# A nanobody against the copper resistance protein CopC

The target is CopC, a copper resistance protein from Alphaproteobacteria. All structures and binding effects described here are computed, and none has been measured.

Target sequence: MNHFLKLLTLVSFGTAVFSQALAHSDIEMTIPDNEAILEEVPETITIHMISKVRLTKVEMQYEDHPIVKIDISEYKKFQKEFTLTIETMGAGIYGIFWRALGQDGHPMNGSFTFTVIE

Starting nanobody: QVQLQESGGGLVQAGGSLRLSCKASGIIFPEYIMTWYRQAPGKERELVALITEESDPSTVDSVKGRFTISRDNVQNTVYLEMNNLKPEDTAVYYCNAMNFDRDEEYWGQGTQVTVSS

This is the structural model for those sequences.
């Protein structure tokens, strides 16, 4: 019951991720996808915006640990794609929170999550 | 009371240079992203340059290599150094301070820059 049922539940949760990713008009895609379930902790994340932006802050929260800043110092231009190195913390839930300014100056923010299982 | 006070605008010939300043009061200046915008007659306001709380500057493509933004957190002042000015740079330039955590945004009154051909 327990492990087999948990696997089926995880697959069902993956399906719900599509609706939430499509609701964010500023994001074209992320890697990992929002609410993705992974077997290994990724070394990087990718954020692909619909239009050029200046990324101003990215933060990560692993489980209930304190939020940490992700280094974005390489990204000083208005651009659409950002690949960021993250600290690998192990299995668990990762939250990514980002902030940016558009070329017209409007502020933007968003978030996505992914879960790493063993 | 928050105030952003721009200065350094004026009339200059094409190819010339100007340095704009924006002095802030009433905010904890190092906590704000500082941005220069401009608005030419009949056009929408557009972002020109920004500098983050961590002093990381960015400029838009149209002024890259000609404009430099910097900040002095002791004097609570942001600067826009404008070189090789062109007539299309003619606009009112506005200083902006933004803090995402506080949901705060402030604007200066603007300073006119006019570049004659």
């Amino acid at each position: 019951m327990n492990h087999f049922l948990k696997l089926l539940t995880l697959v069902s949760f993956g399906t719900a991720v599509f609706s939430q990713a499509l609701a964010h008009s500023d994001i074209e895609m992320t890697i990992p996808d929002n609410e993705a379930i992974l077997e290994e902790v990724p070394e990087t994340i990718t954020i692909h915006m619909i239009s050029k932006v200046r990324l101003t802050k990215v933060e990560m929260q692993y489980e209930d640990h304190p939020i940490v800043k992700i280094d974005i110092s390489e990204y000083k231009k208005f651009q659409k794609e950002f690949t960021l190195t993250i600290e690998t913390m192990g299995a668990g839930i990762y939250g990514i929170f980002w902030r940016a300014l558009g070329q017209d100056g409007h502020p933007m923010n968003g978030s996505f999550t992914f879960t790493v299982i063993e | 009371q928050v105030q952003l006070q721009e200065s350094g605008g004026g009339l200059v010939q094409a190819g010339g240079s100007l340095r704009l300043s924006c002095k802030a009061s009433g905010i904890i200046f190092p906590e704000y992203i500082m941005t220069w915008y401009r608005q030419a007659p009949g056009k929408e306001r557009e972002l020109v340059a920004l500098i983050t709380e961590e002093s990381d500057p960015s400029t838009v493509d149209s002024v890259k290599g000609r404009f430099t933004i910097s900040r002095d957190n002791v004097q609570n002042t942001v600067y826009l150094e404008m070189n090789n000015l062109k007539p299309e740079d003619t606009a009112v330039y506005y200083c902006n301070a933004m803090n995402f955590d506080r949901d705060e945004e402030y604007w200066g009154q603007g300073t006119q820059v006019t570049v004659s051909s």

Numbering runs sequentially along each chain rather than by an antibody scheme. Every swap is in the binder, and each variant is built on the incumbent, the best design so far.

The starting nanobody uses its framework and all three CDR loops. In CDR3, Met98 and Phe100 rest on the target's Leu101 and Pro107, while Asp101 pairs with target Lys57 and Arg99. CDR2 lies against the target's Arg54, Lys69 and Lys76, and Ile33 of CDR1 meets target Thr56. Framework residues Leu47 and Val60 cover target Phe78.

## 1. S58E and M98L

Binder Ser58 hydrogen-bonds to target Arg54 and the backbone of Lys76, and Met98 packs against target Leu101 and Pro107. With S58E and M98L, the binder is predicted to grip the target worse. No reliable pose emerges, and the loss cannot be assigned to either swap.

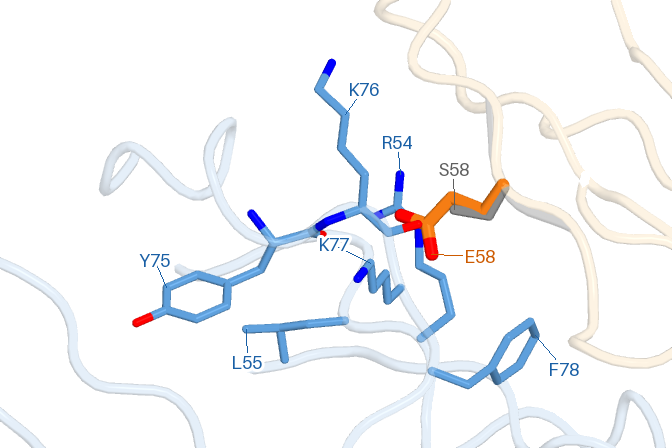
S58E overlaid on the earlier pose, with the old side chain gray, the new one orange and target residues, including Arg54 and Lys76, blue. The close-ups each come from a single predicted structure, whose polar contacts are dashed; the discussion ignores those that don't recur across predictions.

## 2. D56Y and M98F

Binder Asp56 forms a salt bridge with target Lys76, and Met98 still lies on target Leu101 and Pro107. When D56Y and M98F are tried, modelled binding rises sharply, and this variant becomes the incumbent.

Tyr56 packs against target Ile72 and Ser73 and makes a backbone hydrogen bond to Arg54, while Phe98 sits on target Pro107. Binder Ile33 gains target Leu101 and binder Thr52 gains target Thr56, as the framework releases target Gly105. Better packing may outweigh the lost salt bridge, though the swaps share the credit.

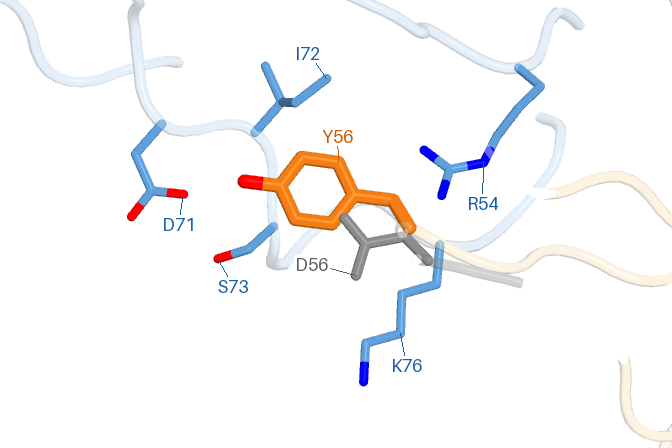
D56Y beside target Arg54, Ile72, Ser73 and Lys76.

## 3. S58E

Binder Ser58 retains its hydrogen bonds to target Arg54 and the Lys76 backbone. Taken alone, S58E may well bind far less tightly than the incumbent, by prediction. The complex has no dependable pose. An acid looks suited to these basic neighbours, but glutamate is probably too long for the space the small hydroxyl occupies.

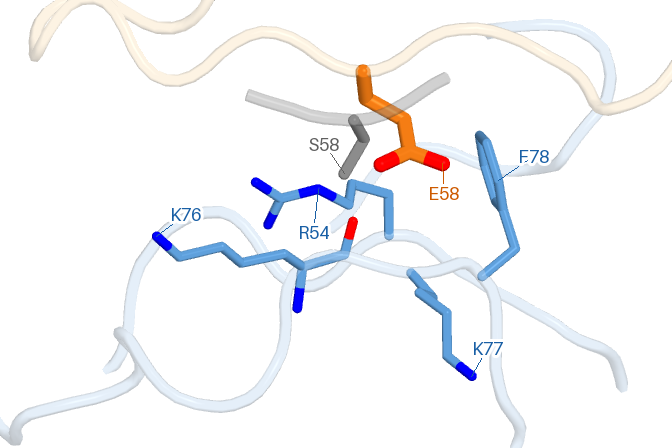
S58E with target Arg54, Lys76, Lys77 and Phe78.

## 4. Y56R

Binder Tyr56 touches target Ile72 and Ser73, with a backbone hydrogen bond to Arg54. The Y56R swap greatly reduces predicted affinity. The binder finds no clear placement, plausibly because the new positive charge is repelled by target Arg54 and Lys76.

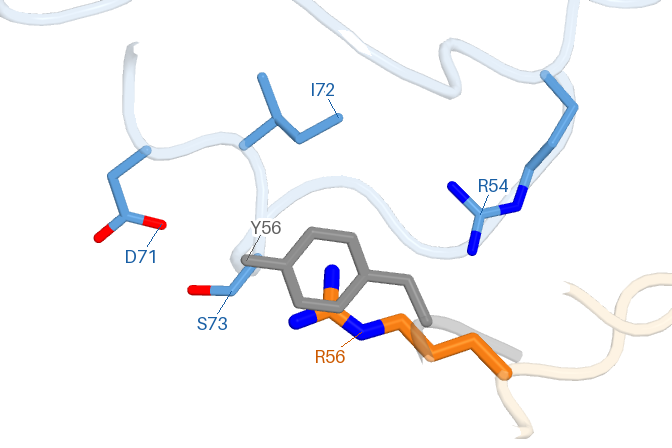
Y56R near target Arg54, Asp71, Ile72 and Ser73.

## 5. E54L and F100H

Binder Glu54 pairs with target Lys69, and Phe100 packs against target Arg99, Leu101 and Pro107. Next to the incumbent, the E54L and F100H variant is expected to bind far worse. Its pose is uncertain. Losing a salt bridge and putting a polar ring on a greasy patch could each contribute.

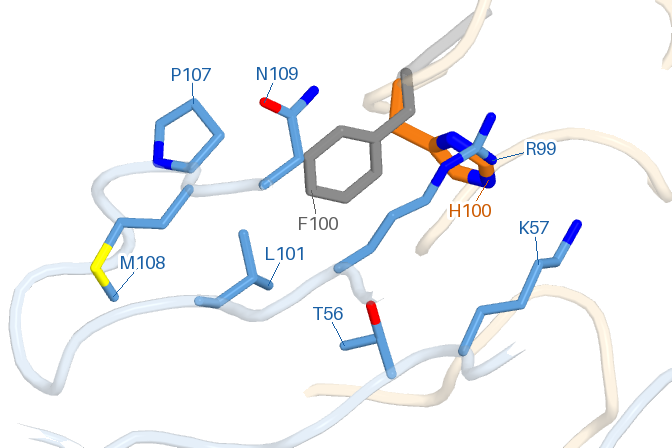
F100H overlaid on the earlier pose, by target Arg99, Leu101 and Pro107.

## 6. Y56L and D101E

Binder Tyr56 lies on target Ile72 and Ser73, and Asp101 pairs with target Arg99. The Y56L and D101E variant binds about as well in the model, and is not carried forward. Leu56 still touches target Ile72, and Glu101 keeps the salt bridge. Apparently neither the ring at 56 nor the exact length of the acid is essential.

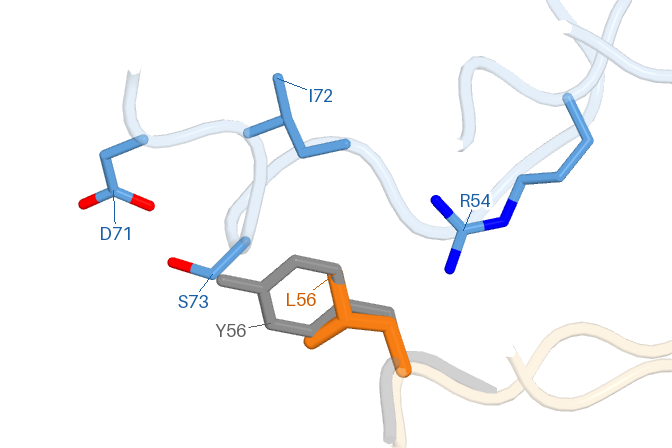
Y56L with target Arg54, Ile72 and Ser73.

## 7. Y56D and F100L

Binder Tyr56 meets target Ile72 and Ser73, while Phe100 covers the patch around target Leu101. With Y56D and F100L, the computed grip is far worse, and no convincing pose remains. The starting design held its pose with Asp56, which casts suspicion on Leu100 without isolating it.

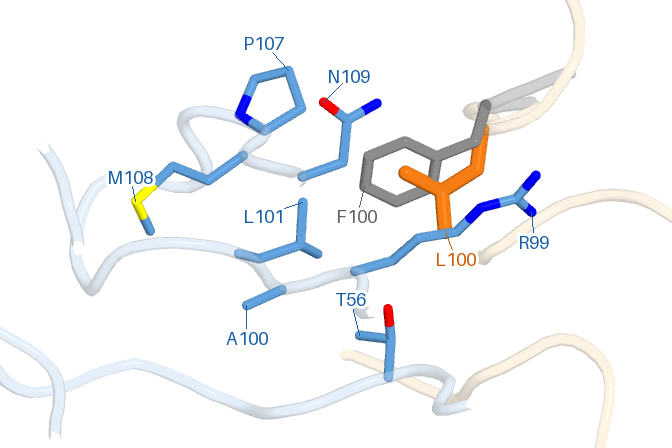
F100L overlaid on the earlier pose, near target Arg99, Leu101 and Pro107.

## 8. Y56K

Binder Tyr56 again starts against target Arg54, Ile72 and Ser73. On trying Y56K, binding drops steeply, per the model. As with arginine, the pose is unresolved, supporting the inference that this basic part of the target repels a positive charge.

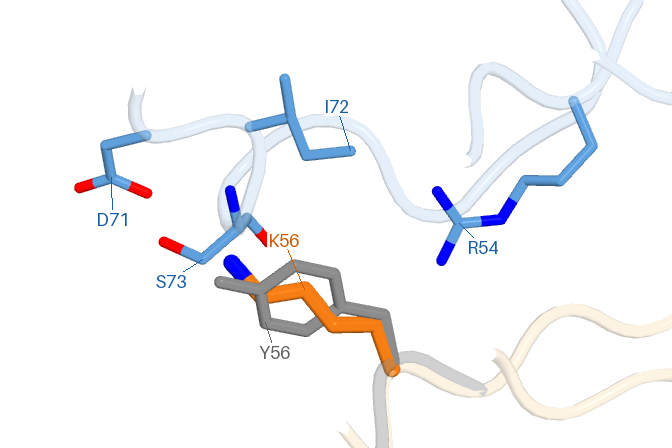
Y56K overlaid on the earlier pose, by target Arg54, Asp71 and Ile72.

## 9. T52L

Binder Thr52 packs against target Thr56. On its own, T52L is predicted to bind more tightly, giving a new incumbent.

Leu52 keeps that contact, and its larger nonpolar side chain may fill the space better. The contacts alone do not explain the gain: binder Tyr56 loses target Ile72 and its bond to Arg54, and binder Ser58 no longer packs against Arg54.

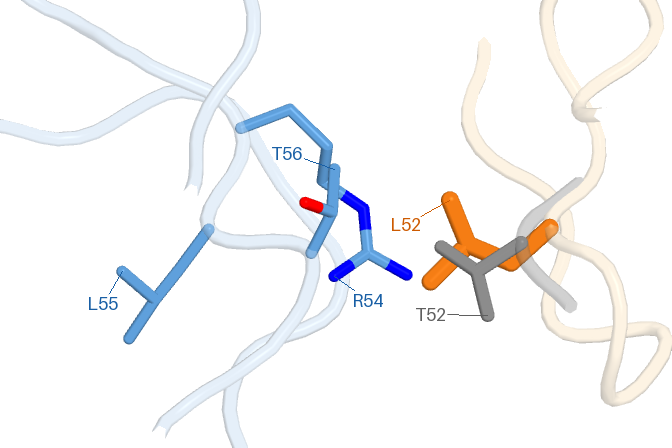
T52L beside target Arg54, Leu55 and Thr56.

## 10. P57S

Binder Pro57 only grazes target Arg54 and Lys76. The P57S swap lowers predicted affinity by a wide margin. Ser57 makes equally faint contact, but binder Leu50 loses target Phe78. Proline restricts the backbone, so it probably holds CDR2 in a shape that positions other residues.

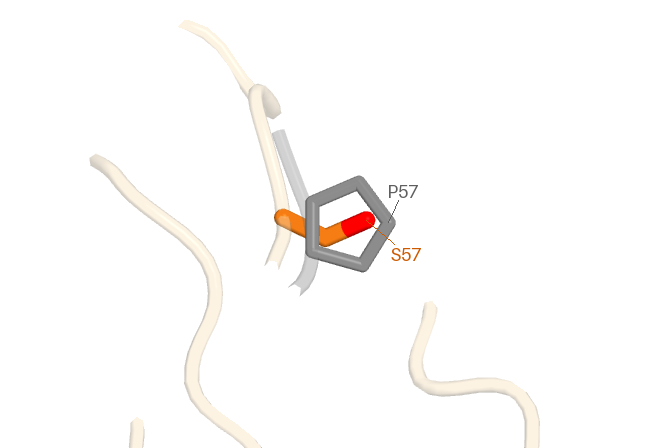
P57S, with no target residue close enough to be drawn.

## 11. F100N

Binder Phe100 rests on target Arg99, Leu101 and Pro107. Compared with the incumbent, F100N is modelled as binding far worse, with no settled pose. This lone swap shows that the position matters. A small polar amide presumably cannot cover the nonpolar surface as a phenyl ring does.

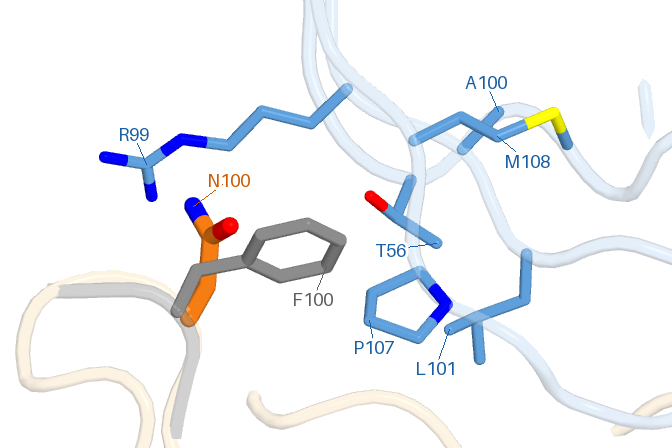
F100N overlaid on the earlier pose, by target Arg99, Leu101 and Pro107.

## 12. L50F and F100L

Binder Leu50 packs against target Arg54 and Phe78, and Phe100 against the Leu101 patch. The L50F and F100L variant is computed to bind much worse, and cannot be placed reliably. Both positions stay hydrophobic, so shape seems to matter at one or both.

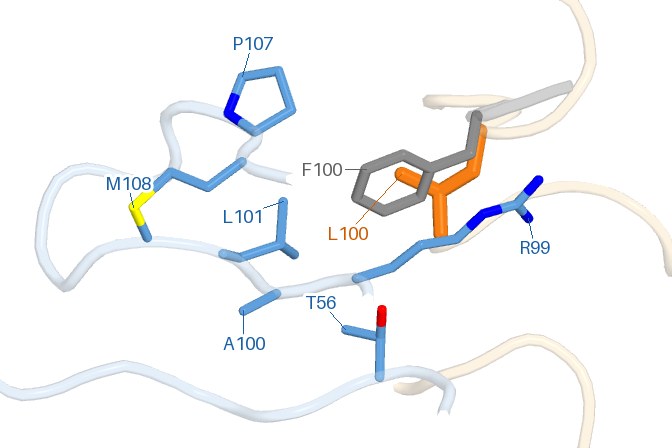
F100L overlaid on the earlier pose, with target Thr56, Arg99, Leu101 and Pro107.

## 13. L50S and L52F

Binder Leu50 touches target Arg54 and Phe78, and Leu52 touches target Thr56. With L50S and L52F, the predicted grip is far weaker. No trustworthy pose results. Serine may leave a gap, phenylalanine may crowd the surface, or both.

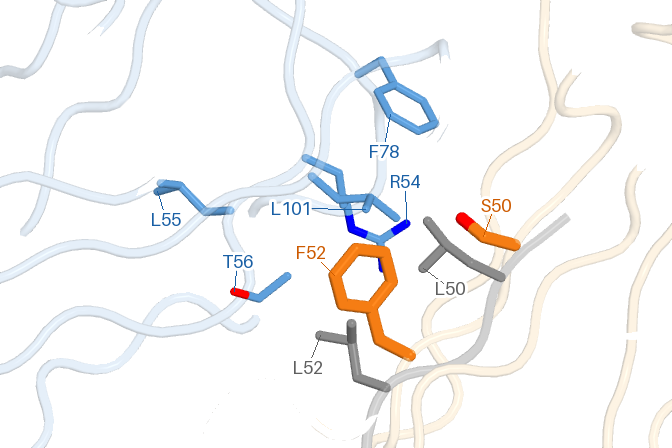
L50S and L52F with target Arg54, Thr56 and Phe78.

## 14. S55G and N99S

Neither binder Ser55 nor Asn99 has a lasting contact with the target. When S55G and N99S are tried, modelled binding rises, and both pass into the new incumbent. The replacements make no steady contact either, so contacts do not explain the result. One or both may help the loops adopt their bound shape.

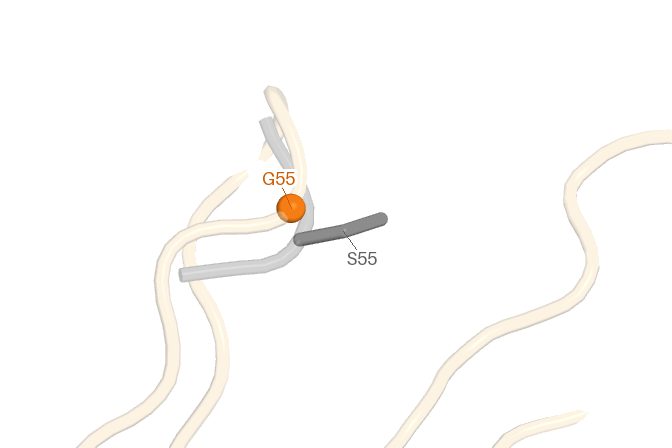
S55G, with no target residue near enough to be shown.

## 15. L52S and E54Y

Binder Leu52 now packs against target Arg54 as well as Thr56, and Glu54 pairs with target Lys69. The L52S and E54Y variant may well bind far less tightly, according to the model. Its placement is unclear. Lost packing is a plausible cause, though the swap at 54 may contribute.

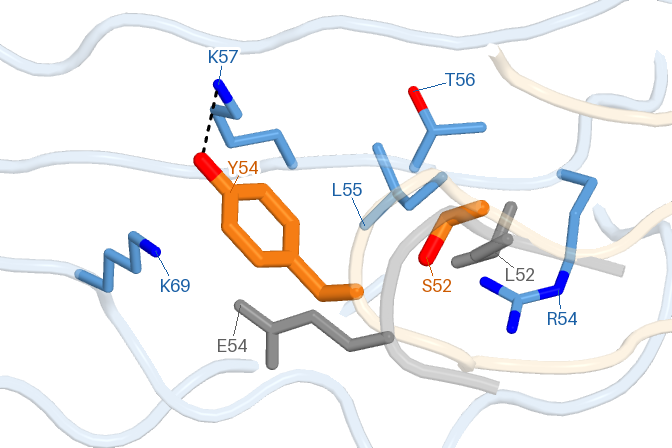
L52S and E54Y near target Arg54, Thr56 and Lys69.

## 16. I33V and F100W

Binder Ile33 touches target Thr56 and Leu101, and Phe100 covers target Arg99, Leu101 and Pro107. Together, I33V and F100W strongly reduce expected affinity.

Trp100 keeps the old contacts and adds target Ala100 and Met108, but Val33 only brushes Leu101. Broader contact need not mean better fit: the shorter valine may leave a void, or the larger ring may prop the surfaces apart.

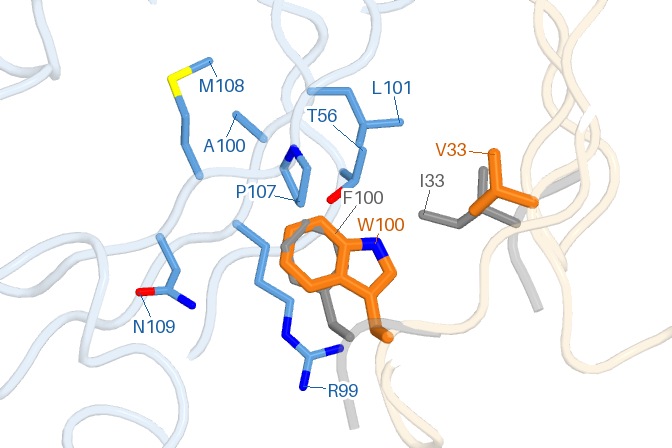
I33V and F100W with target Thr56, Arg99, Leu101, Pro107 and Met108.

## 17. F98I

Binder Phe98 sits on target Pro107. Beside the incumbent, F98I is predicted to bind far worse. Ile98 makes no sustained contact, and binder Ile33 loses target Leu101. The branched side chain probably lacks the reach of phenylalanine or the original methionine, loosening nearby packing too.

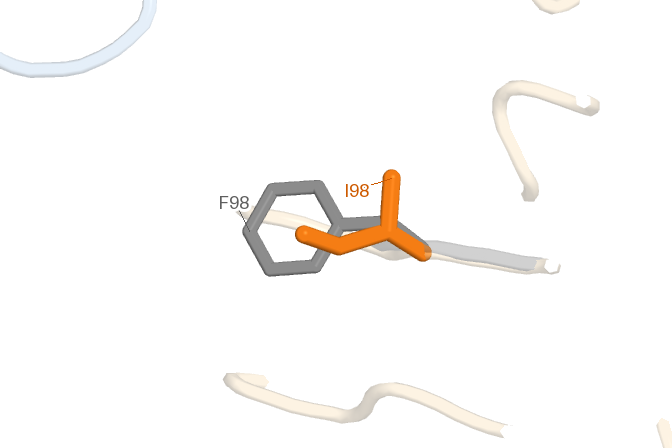
F98I, with the old binder laid onto the new pose and no target residue close enough to draw.

## 18. Y56S

By now, binder Tyr56 packs only against target Ser73. The Y56S variant is predicted to bind better, and takes over as incumbent.

Ser56 hydrogen-bonds to target Arg54, and binder Pro57 gains a backbone hydrogen bond to the same residue, although binder Glu54 loses its salt bridge with target Lys69. A small hydroxyl likely lets CDR2 close around the arginine.

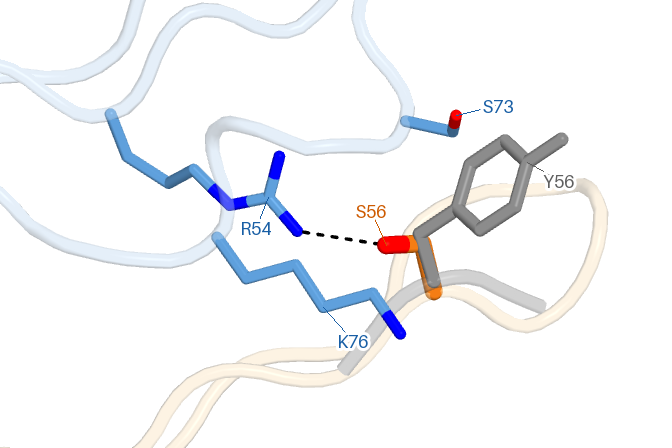
Y56S with target Arg54, Ser73 and Lys76.

## What CopC asks of a binder

The best design carries T52L, S55G, D56S, M98F and N99S relative to the start. It is predicted to bind far better, with a confidently modelled interface.

Final nanobody: QVQLQESGGGLVQAGGSLRLSCKASGIIFPEYIMTWYRQAPGKERELVALILEEGSPSTVDSVKGRFTISRDNVQNTVYLEMNNLKPEDTAVYYCNAFSFDRDEEYWGQGTQVTVSS

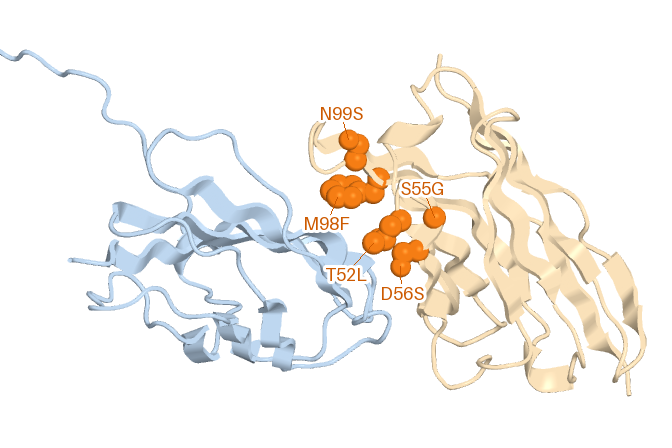
The final complex, with the target pale blue, the binder pale orange and side chains that differ from the start as orange spheres.

The predictions favor close nonpolar packing on the target's strands. Binder Phe98 and Phe100 cover target Pro107, with Phe100 also reaching Arg99 and Leu101, and Ile33 spans target Thr56 and Leu101. Binder Leu47 and Leu50 meet target Phe78, and Leu52 lies on target Arg54 and Thr56. An acid at binder position 101 pairs with target Arg99.

Around target Arg54, they favor small, neutral hydrogen-bonding partners: binder Ser56 and Ser58, with Pro57 between them. Gly55 and Ser99 help as a pair without steady target contact.

The predictions argue against a positive charge at binder position 56, glutamate at 58, serine at 57, isoleucine at 98 and asparagine at 100. Other replacements of Phe100, and those of Ile33, Leu50, Leu52 and Glu54, fare poorly in paired swaps, so their individual costs remain uncertain.